# Designing a nanobody against a deazaflavin-dependent oxidoreductase

The target is a nitroreductase family deazaflavin-dependent oxidoreductase from Actinomycetes.

Target sequence: MPTVPSDEEFRTYNEGVIREFRANRGTVSRPPFPILLLTTTGARTGRRATVPLGFGVDDEGRVFVVASKAGSPTHPAWFHNLRADPVVTVELGAGSYRARAVVTTGEERDRLYRLVSDGTSAYEQNTDRKFPVIVLEGVPAPA

Starting nanobody, numbered sequentially rather than by an antibody scheme: DVQLQASGGGSVQAGGSLRLSCVASQNISRFISMGWYRQVPGSQRERVALILFDILLYAGSVEGRFTISRDNAKNSIYLQMNNLKPEDSAVYYCRAQDYGSYWGQGTQVTVSS

Every structure and every effect on binding described here is computed, not measured.

1. What does p.Ser29Asp do in the binder's CDR1 loop? Result: predicted affinity is essentially unchanged. Neither serine nor aspartate makes lasting contact with the target, so the added negative charge appears to have no partner. The starting design remains the parent sequence.

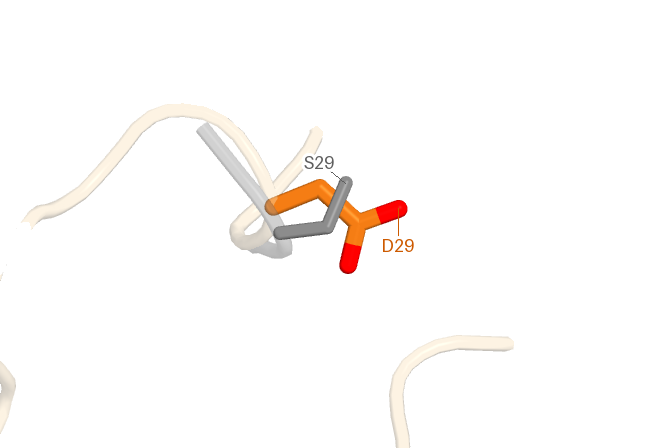
The p.Ser29Asp site, with the old side chain gray and the new one orange; target residues, blue in other close-ups, are too distant to appear. Here and below, any dashes link polar atoms that lie close in one sampled model; some don't hold up in repeat predictions, and the text doesn't count them.

2. How does p.Tyr99Asp in CDR3 fare? Result: it is predicted to weaken binding. Both side chains rest against target Val139 and Pro140, but a small, charged carboxylate is probably a poorer match for these nonpolar residues than a broad aromatic ring. The binder keeps Tyr99.

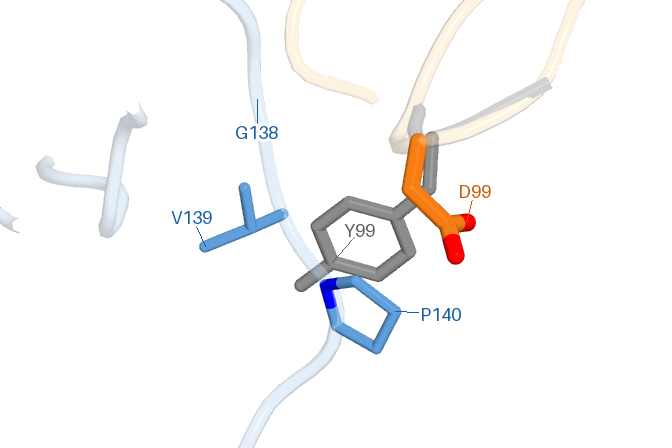
The p.Tyr99Asp substitution beside target Gly138, Val139 and Pro140.

3. What about p.Gln97Tyr, in the same loop? Result: the variant is predicted to bind more tightly. The glutamine only grazes target Glu60 and Gly61, whereas the tyrosine hydrogen-bonds to the backbone of target Gly138. Its rigid ring plausibly holds a polar group where glutamine does not settle. This variant becomes the parent sequence.

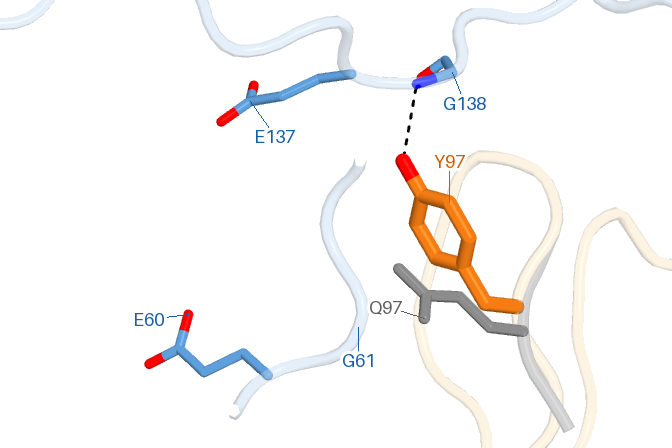
The p.Gln97Tyr substitution with target Glu60, Gly61, Glu137 and Gly138.

4. What happens with p.Leu50Pro/p.Leu52Phe in CDR2? Result: predicted affinity stays about level. Binder Phe52 retains leucine's contacts with target Val63 and Leu92 and adds Val57, while binder Pro50 loses a faint touch on the target. Elsewhere, contacts come and go, including lost hydrogen bonds to the target backbone at Asp58 and Glu60. Gains and losses may cancel, and neither substitution is kept.

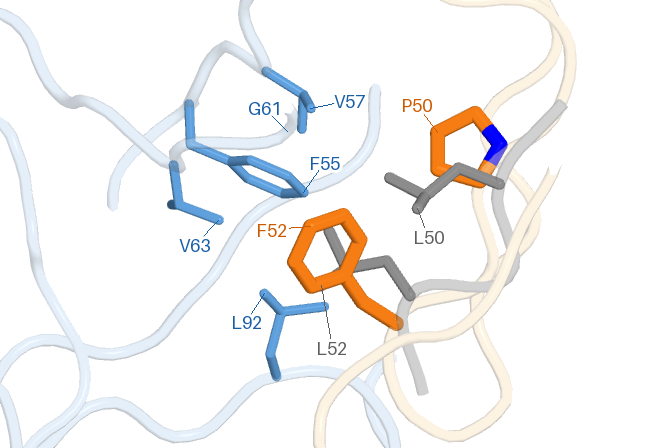
The p.Leu50Pro/p.Leu52Phe pair near target Val57, Gly61, Val63 and Leu92.

5. How does p.Ile32Leu in CDR1 affect binding? Result: predicted affinity is lower. Both isomers lie against target Tyr97, so the contacts alone do not explain the difference. Isoleucine branches closer to the backbone, which may give a better fit against the ring. Binder Ile32 stays.

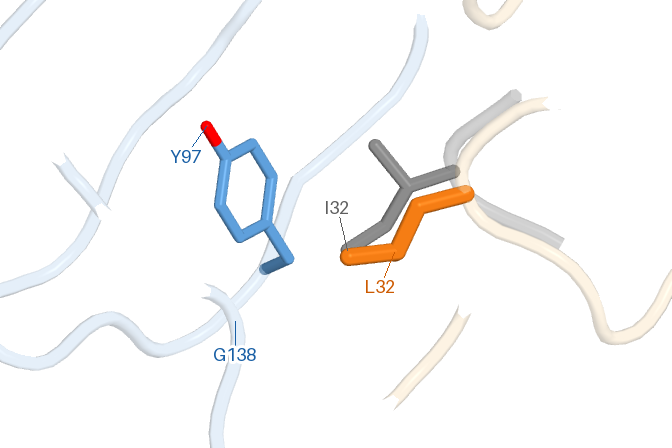
The p.Ile32Leu substitution next to target Tyr97 and Gly138.

6. What comes of p.Ile32Val/p.Ile55Phe, spanning CDR1 and CDR2? Result: a predicted loss. Binder Val32 still meets target Tyr97. Binder Ile55 only brushes target Phe55 and Leu92, while its replacement sits against target Pro34 and Leu92. The extra contact does not account for the loss, and the cost cannot be assigned to either substitution alone. Both are dropped.

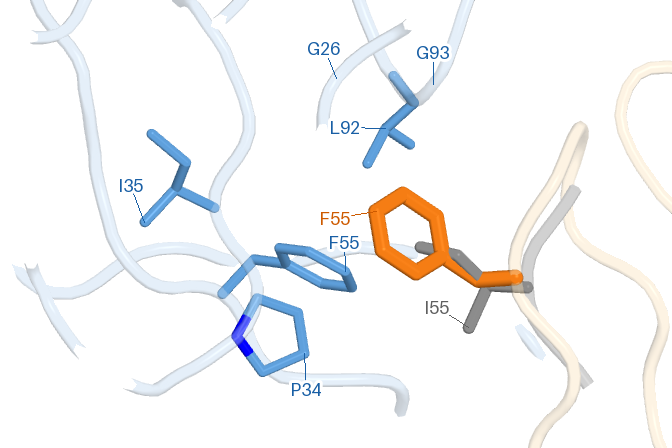
The p.Ile55Phe substitution among target Pro34, Phe55, Leu92 and Gly93.

7. What is the effect of p.Asp54Asn in CDR2? Result: it is expected to enhance affinity. The binder gives up a salt bridge to target Arg25, keeps its hydrogen bond to the backbone of target Ala94, and now nestles against target Gly93 and Ala94. A neutral amide is generally cheaper to bury than a carboxylate, which may outweigh the lost charge pair. Asn54 joins the parent sequence.

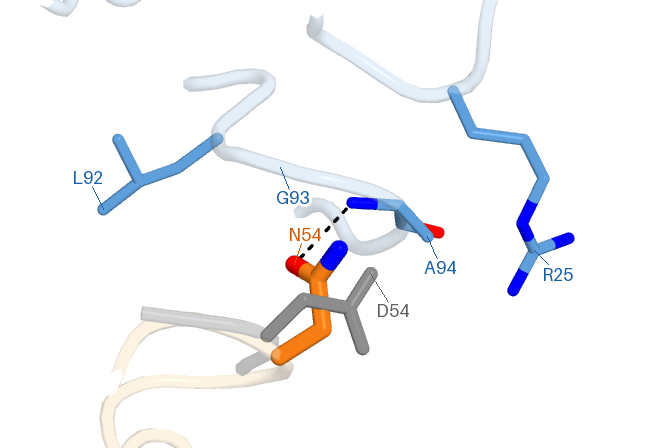
The p.Asp54Asn substitution with target Arg25, Leu92, Gly93 and Ala94.

8. How does p.Ile32Tyr/p.Leu57Val, in CDR1 and CDR2, compare? Result: the variant is predicted to bind more weakly. Binder position 32 still contacts target Tyr97, and binder position 57 still contacts target Val57, whose backbone gains a hydrogen bond from binder Arg47. The tyrosine may be too bulky or the new valine too short, but the contacts do not settle it. The parent sequence stands.

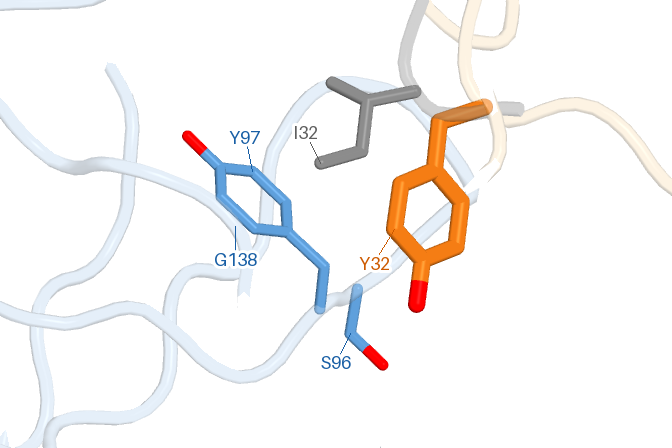
The p.Ile32Tyr substitution beside target Ser96, Tyr97 and Gly138.

9. What does p.Ser29Asp do in the current parent sequence? Result: there is no clear change in predicted affinity. Binder position 29 stays off the interface. A hydrogen bond appears between binder Arg47 and the backbone of target Val57, without evident benefit, and the substitution is left out.

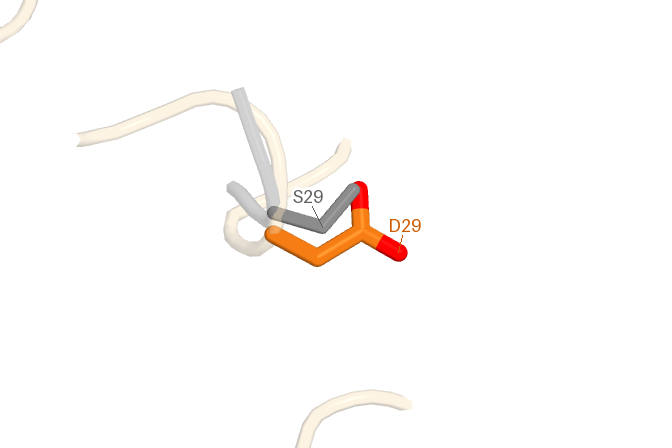
The p.Ser29Asp site, with no target residue near enough to draw.

10. What follows from p.Leu50Phe in CDR2? Result: it is expected to reduce affinity. The leucine skims target Val57 and Gly61, while phenylalanine presses on Val57, and the hydrogen bond from binder Arg47 to that residue's backbone appears again. These contacts offer no obvious cause, though the ring may be awkward to accommodate. The binder retains Leu50.

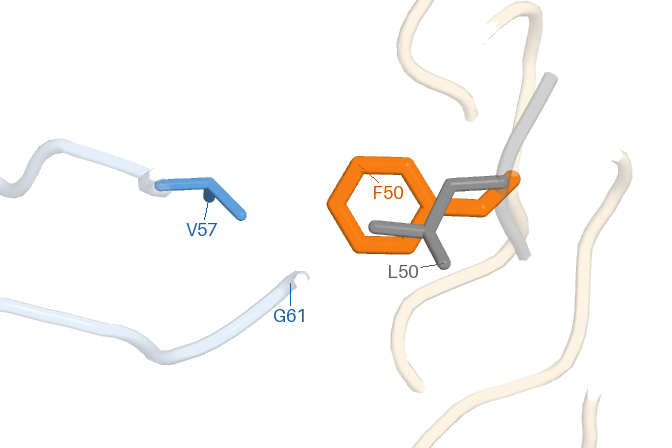
The p.Leu50Phe substitution near target Val57 and Gly61.

11. How does p.Leu52Met/p.Arg95Thr, in CDR2 and CDR3, perform? Result: predicted affinity is higher. Binder Met52 keeps contact with target Leu92 and trades Val63 for Val57, while binder Thr95 loses arginine's hydrogen bond to the backbone of target Glu60. In the binder framework, Tyr37 moves its hydrogen bond from the target backbone at Glu60 to Asp58, where binder Arg47 lets go, and binder Leu50 settles onto target Val57. The gain may reflect this wider reseating, and both substitutions are carried forward.

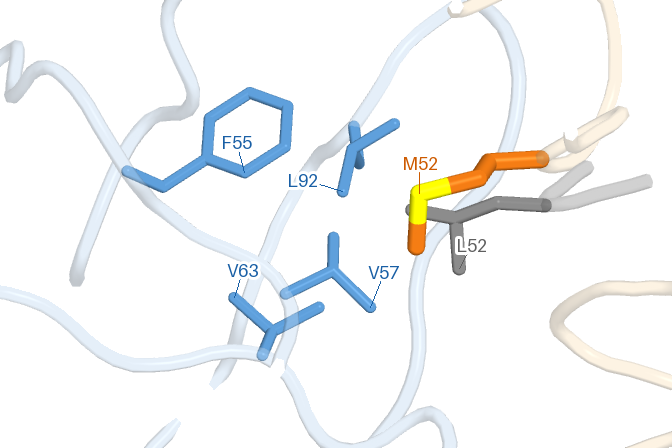
The p.Leu52Met substitution among target Phe55, Val57, Val63 and Leu92.

12. What does p.Phe53His do in CDR2? Result: binding is predicted to weaken. The phenylalanine spans target Leu92, Gly95 and Tyr97, but histidine keeps only Gly95, and neighbouring binder Asn54 loses its packing against target Ala94. The smaller, more polar ring seems unable to cover this largely nonpolar patch. Phe53 remains in the parent sequence.

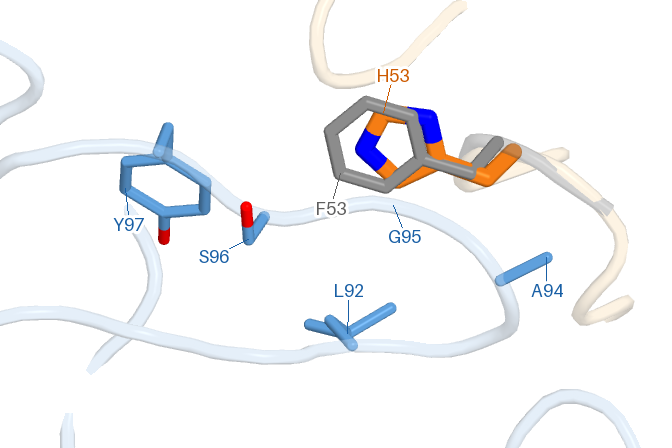
The p.Phe53His substitution with target Leu92, Ala94, Gly95 and Tyr97.

13. How does p.Ser29Asp behave now that the binder carries Met52 and Thr95? Result: predicted affinity is much the same. Neither side chain engages the target, which suggests that this part of CDR1 remains outside the interface. The binder keeps Ser29.

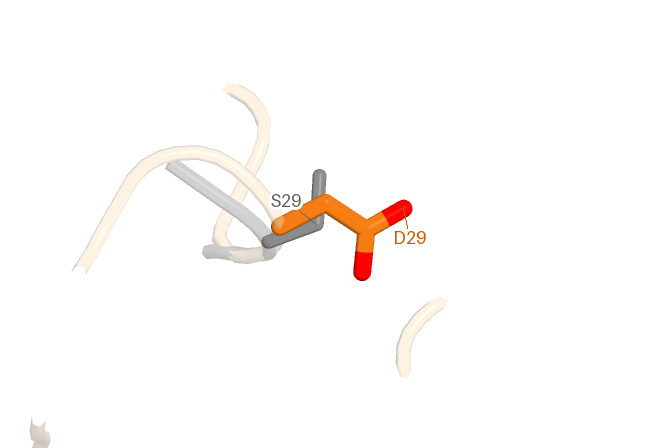
The p.Ser29Asp substitution, with no target residue in drawing range.

14. What happens with p.Tyr99Phe in CDR3? Result: predicted binding holds steady. Either ring lies along target Gly138, Val139 and Pro140. Taken with the aspartate variant, this suggests that the ring matters and the hydroxyl is dispensable. The parent sequence is unchanged.

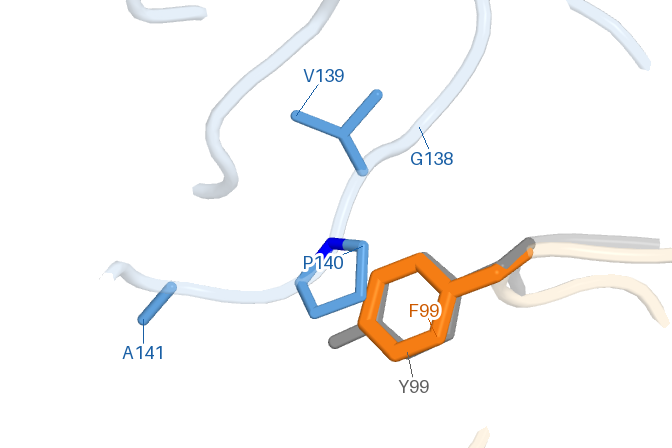
The p.Tyr99Phe substitution along target Gly138, Val139, Pro140 and Ala141.

15. What is the effect of p.Thr95Arg/p.Gly100Thr in CDR3? Result: neither a predicted gain nor a loss. Binder Arg95 regains its hydrogen bond to the backbone of target Glu60, and binder position 100 makes no stable contact either way. Several shifts from variant 11 reverse, with binder Arg47 replacing Tyr37 at the backbone of target Asp58. The two arrangements appear comparable, so Thr95 cannot be singled out for the earlier gain. The pair is not adopted.

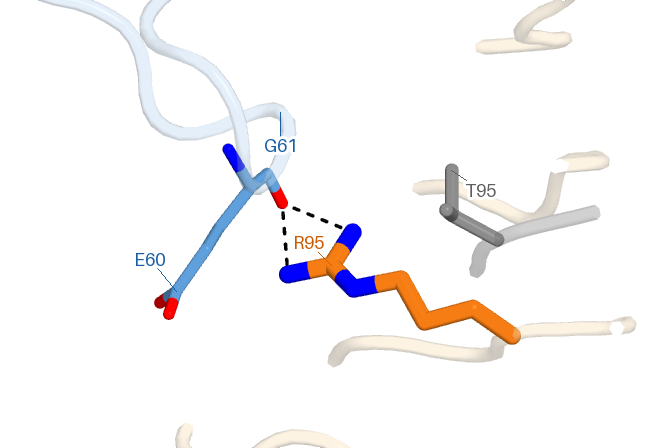
The p.Thr95Arg substitution beside target Glu60 and Gly61.

16. How does p.Met52Val in CDR2 fare? Result: the variant is predicted to bind about as tightly as the parent sequence. Valine holds on to target Leu92 but no longer reaches target Val57, while binder Phe53 picks up target Ser96. Every side chain tried at position 52 touches Leu92, which may be the position's main job. Binder Met52 stays, though it does not appear essential.

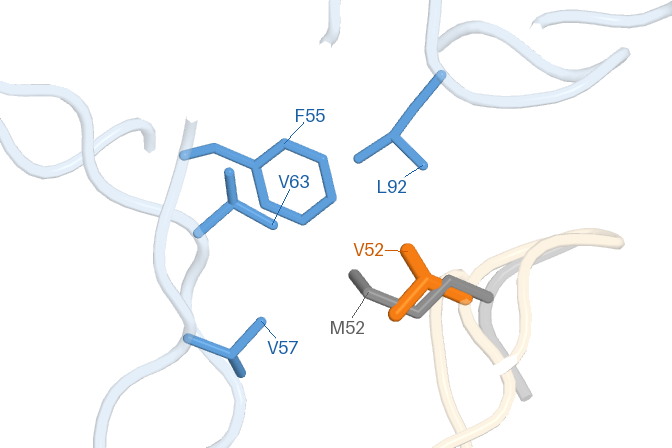
The p.Met52Val substitution among target Phe55, Val57, Val63 and Leu92.

17. What comes of p.Ile32Val/p.Asn54Asp, in CDR1 and CDR2? Result: predicted affinity falls. Binder Val32 still touches target Tyr97. Binder Asp54 restores the salt bridge to target Arg25, but loses the hydrogen bond that asparagine now makes to that residue's backbone, along with the packing against target Gly93 and Ala94. Binder Ile55 also slips off target Leu92. This agrees with variant 7, although the valine may share the blame. Neither substitution is kept.

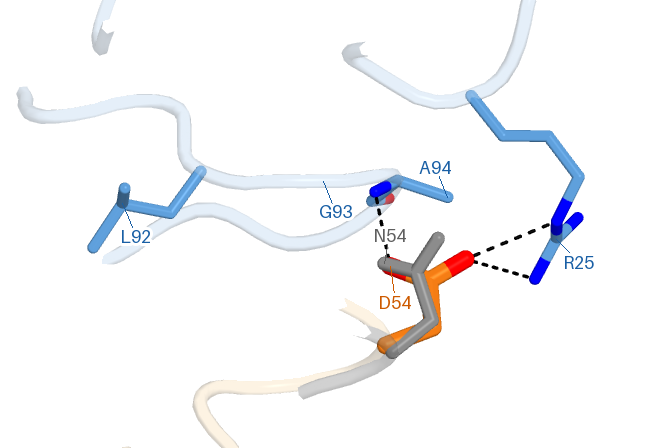
The p.Asn54Asp substitution with target Arg25, Leu92, Gly93 and Ala94.

18. What about p.Asn54Ser/p.Ser101His, in CDR2 and CDR3? Result: a large predicted loss. Binder Ser54 keeps the hydrogen bond to the backbone of target Ala94, but loses the one to target Arg25 and the close fit against Gly93 and Ala94. Binder His101 preserves serine's bond to the backbone of target Glu60 and also leans on that residue. The lost contacts make position 54 a plausible cause, but neither substitution is tested alone. Both are discarded.

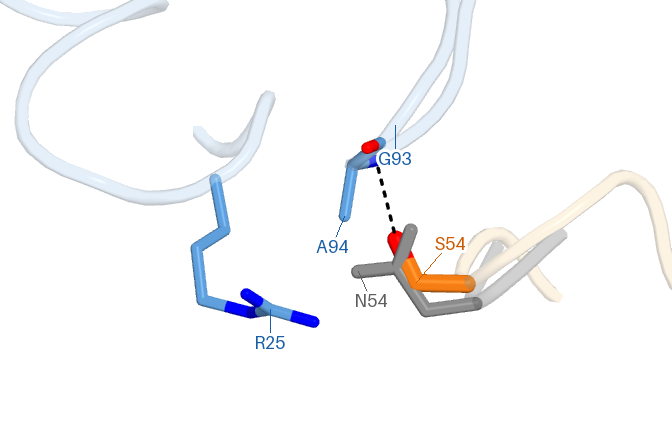
The p.Asn54Ser substitution near target Arg25, Gly93 and Ala94.

The best design overall is variant 11, which carries p.Leu52Met/p.Asp54Asn/p.Arg95Thr/p.Gln97Tyr. It is predicted to bind far more tightly than the starting nanobody, and its interface is modelled with confidence.

Final sequence: DVQLQASGGGSVQAGGSLRLSCVASQNISRFISMGWYRQVPGSQRERVALIMFNILLYAGSVEGRFTISRDNAKNSIYLQMNNLKPEDSAVYYCTAYDYGSYWGQGTQVTVSS

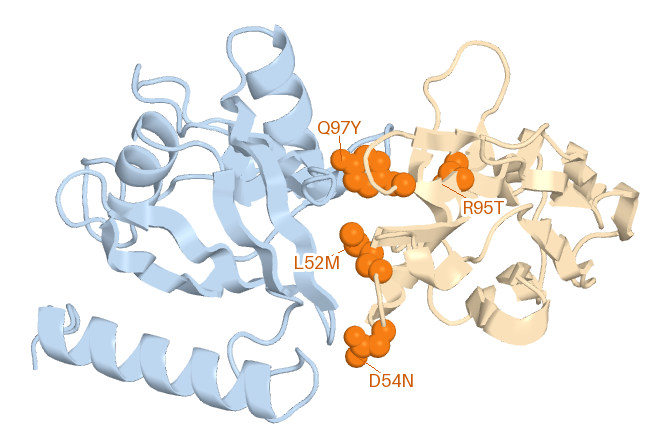
The final complex, with the target pale blue, the binder pale orange and the side chains that differ from the start as orange spheres.

What does this target want from a binder? The predictions favor nonpolar side chains against its strands, supported by hydrogen bonds to its backbone. In CDR2, that means phenylalanine at 53 across target Leu92, Gly95 and Tyr97, a hydrophobic residue of fairly flexible size at 52, and asparagine at 54 beside target Arg25, Gly93 and Ala94. In CDR1, they favor isoleucine at 32 against target Tyr97. In CDR3, they favor tyrosine at 97 to reach the backbone of target Gly138, and an aromatic ring at 99 over target Val139 and Pro140. Binder Tyr37 and Ser101 add hydrogen bonds to the target backbone, and binder Leu50, Ile55 and Leu57 supply further nonpolar contact.

On the binder, the predictions argue against aspartate at 54 or 99, histidine at 53, phenylalanine at 50 and leucine at 32. Valine or tyrosine at 32 and serine at 54 are also suspect, though they appear only alongside other substitutions. Aspartate at 29 makes no evident difference. An added salt bridge or a bulkier side chain does not by itself raise predicted affinity here, and how well each residue fits its patch seems to count for more.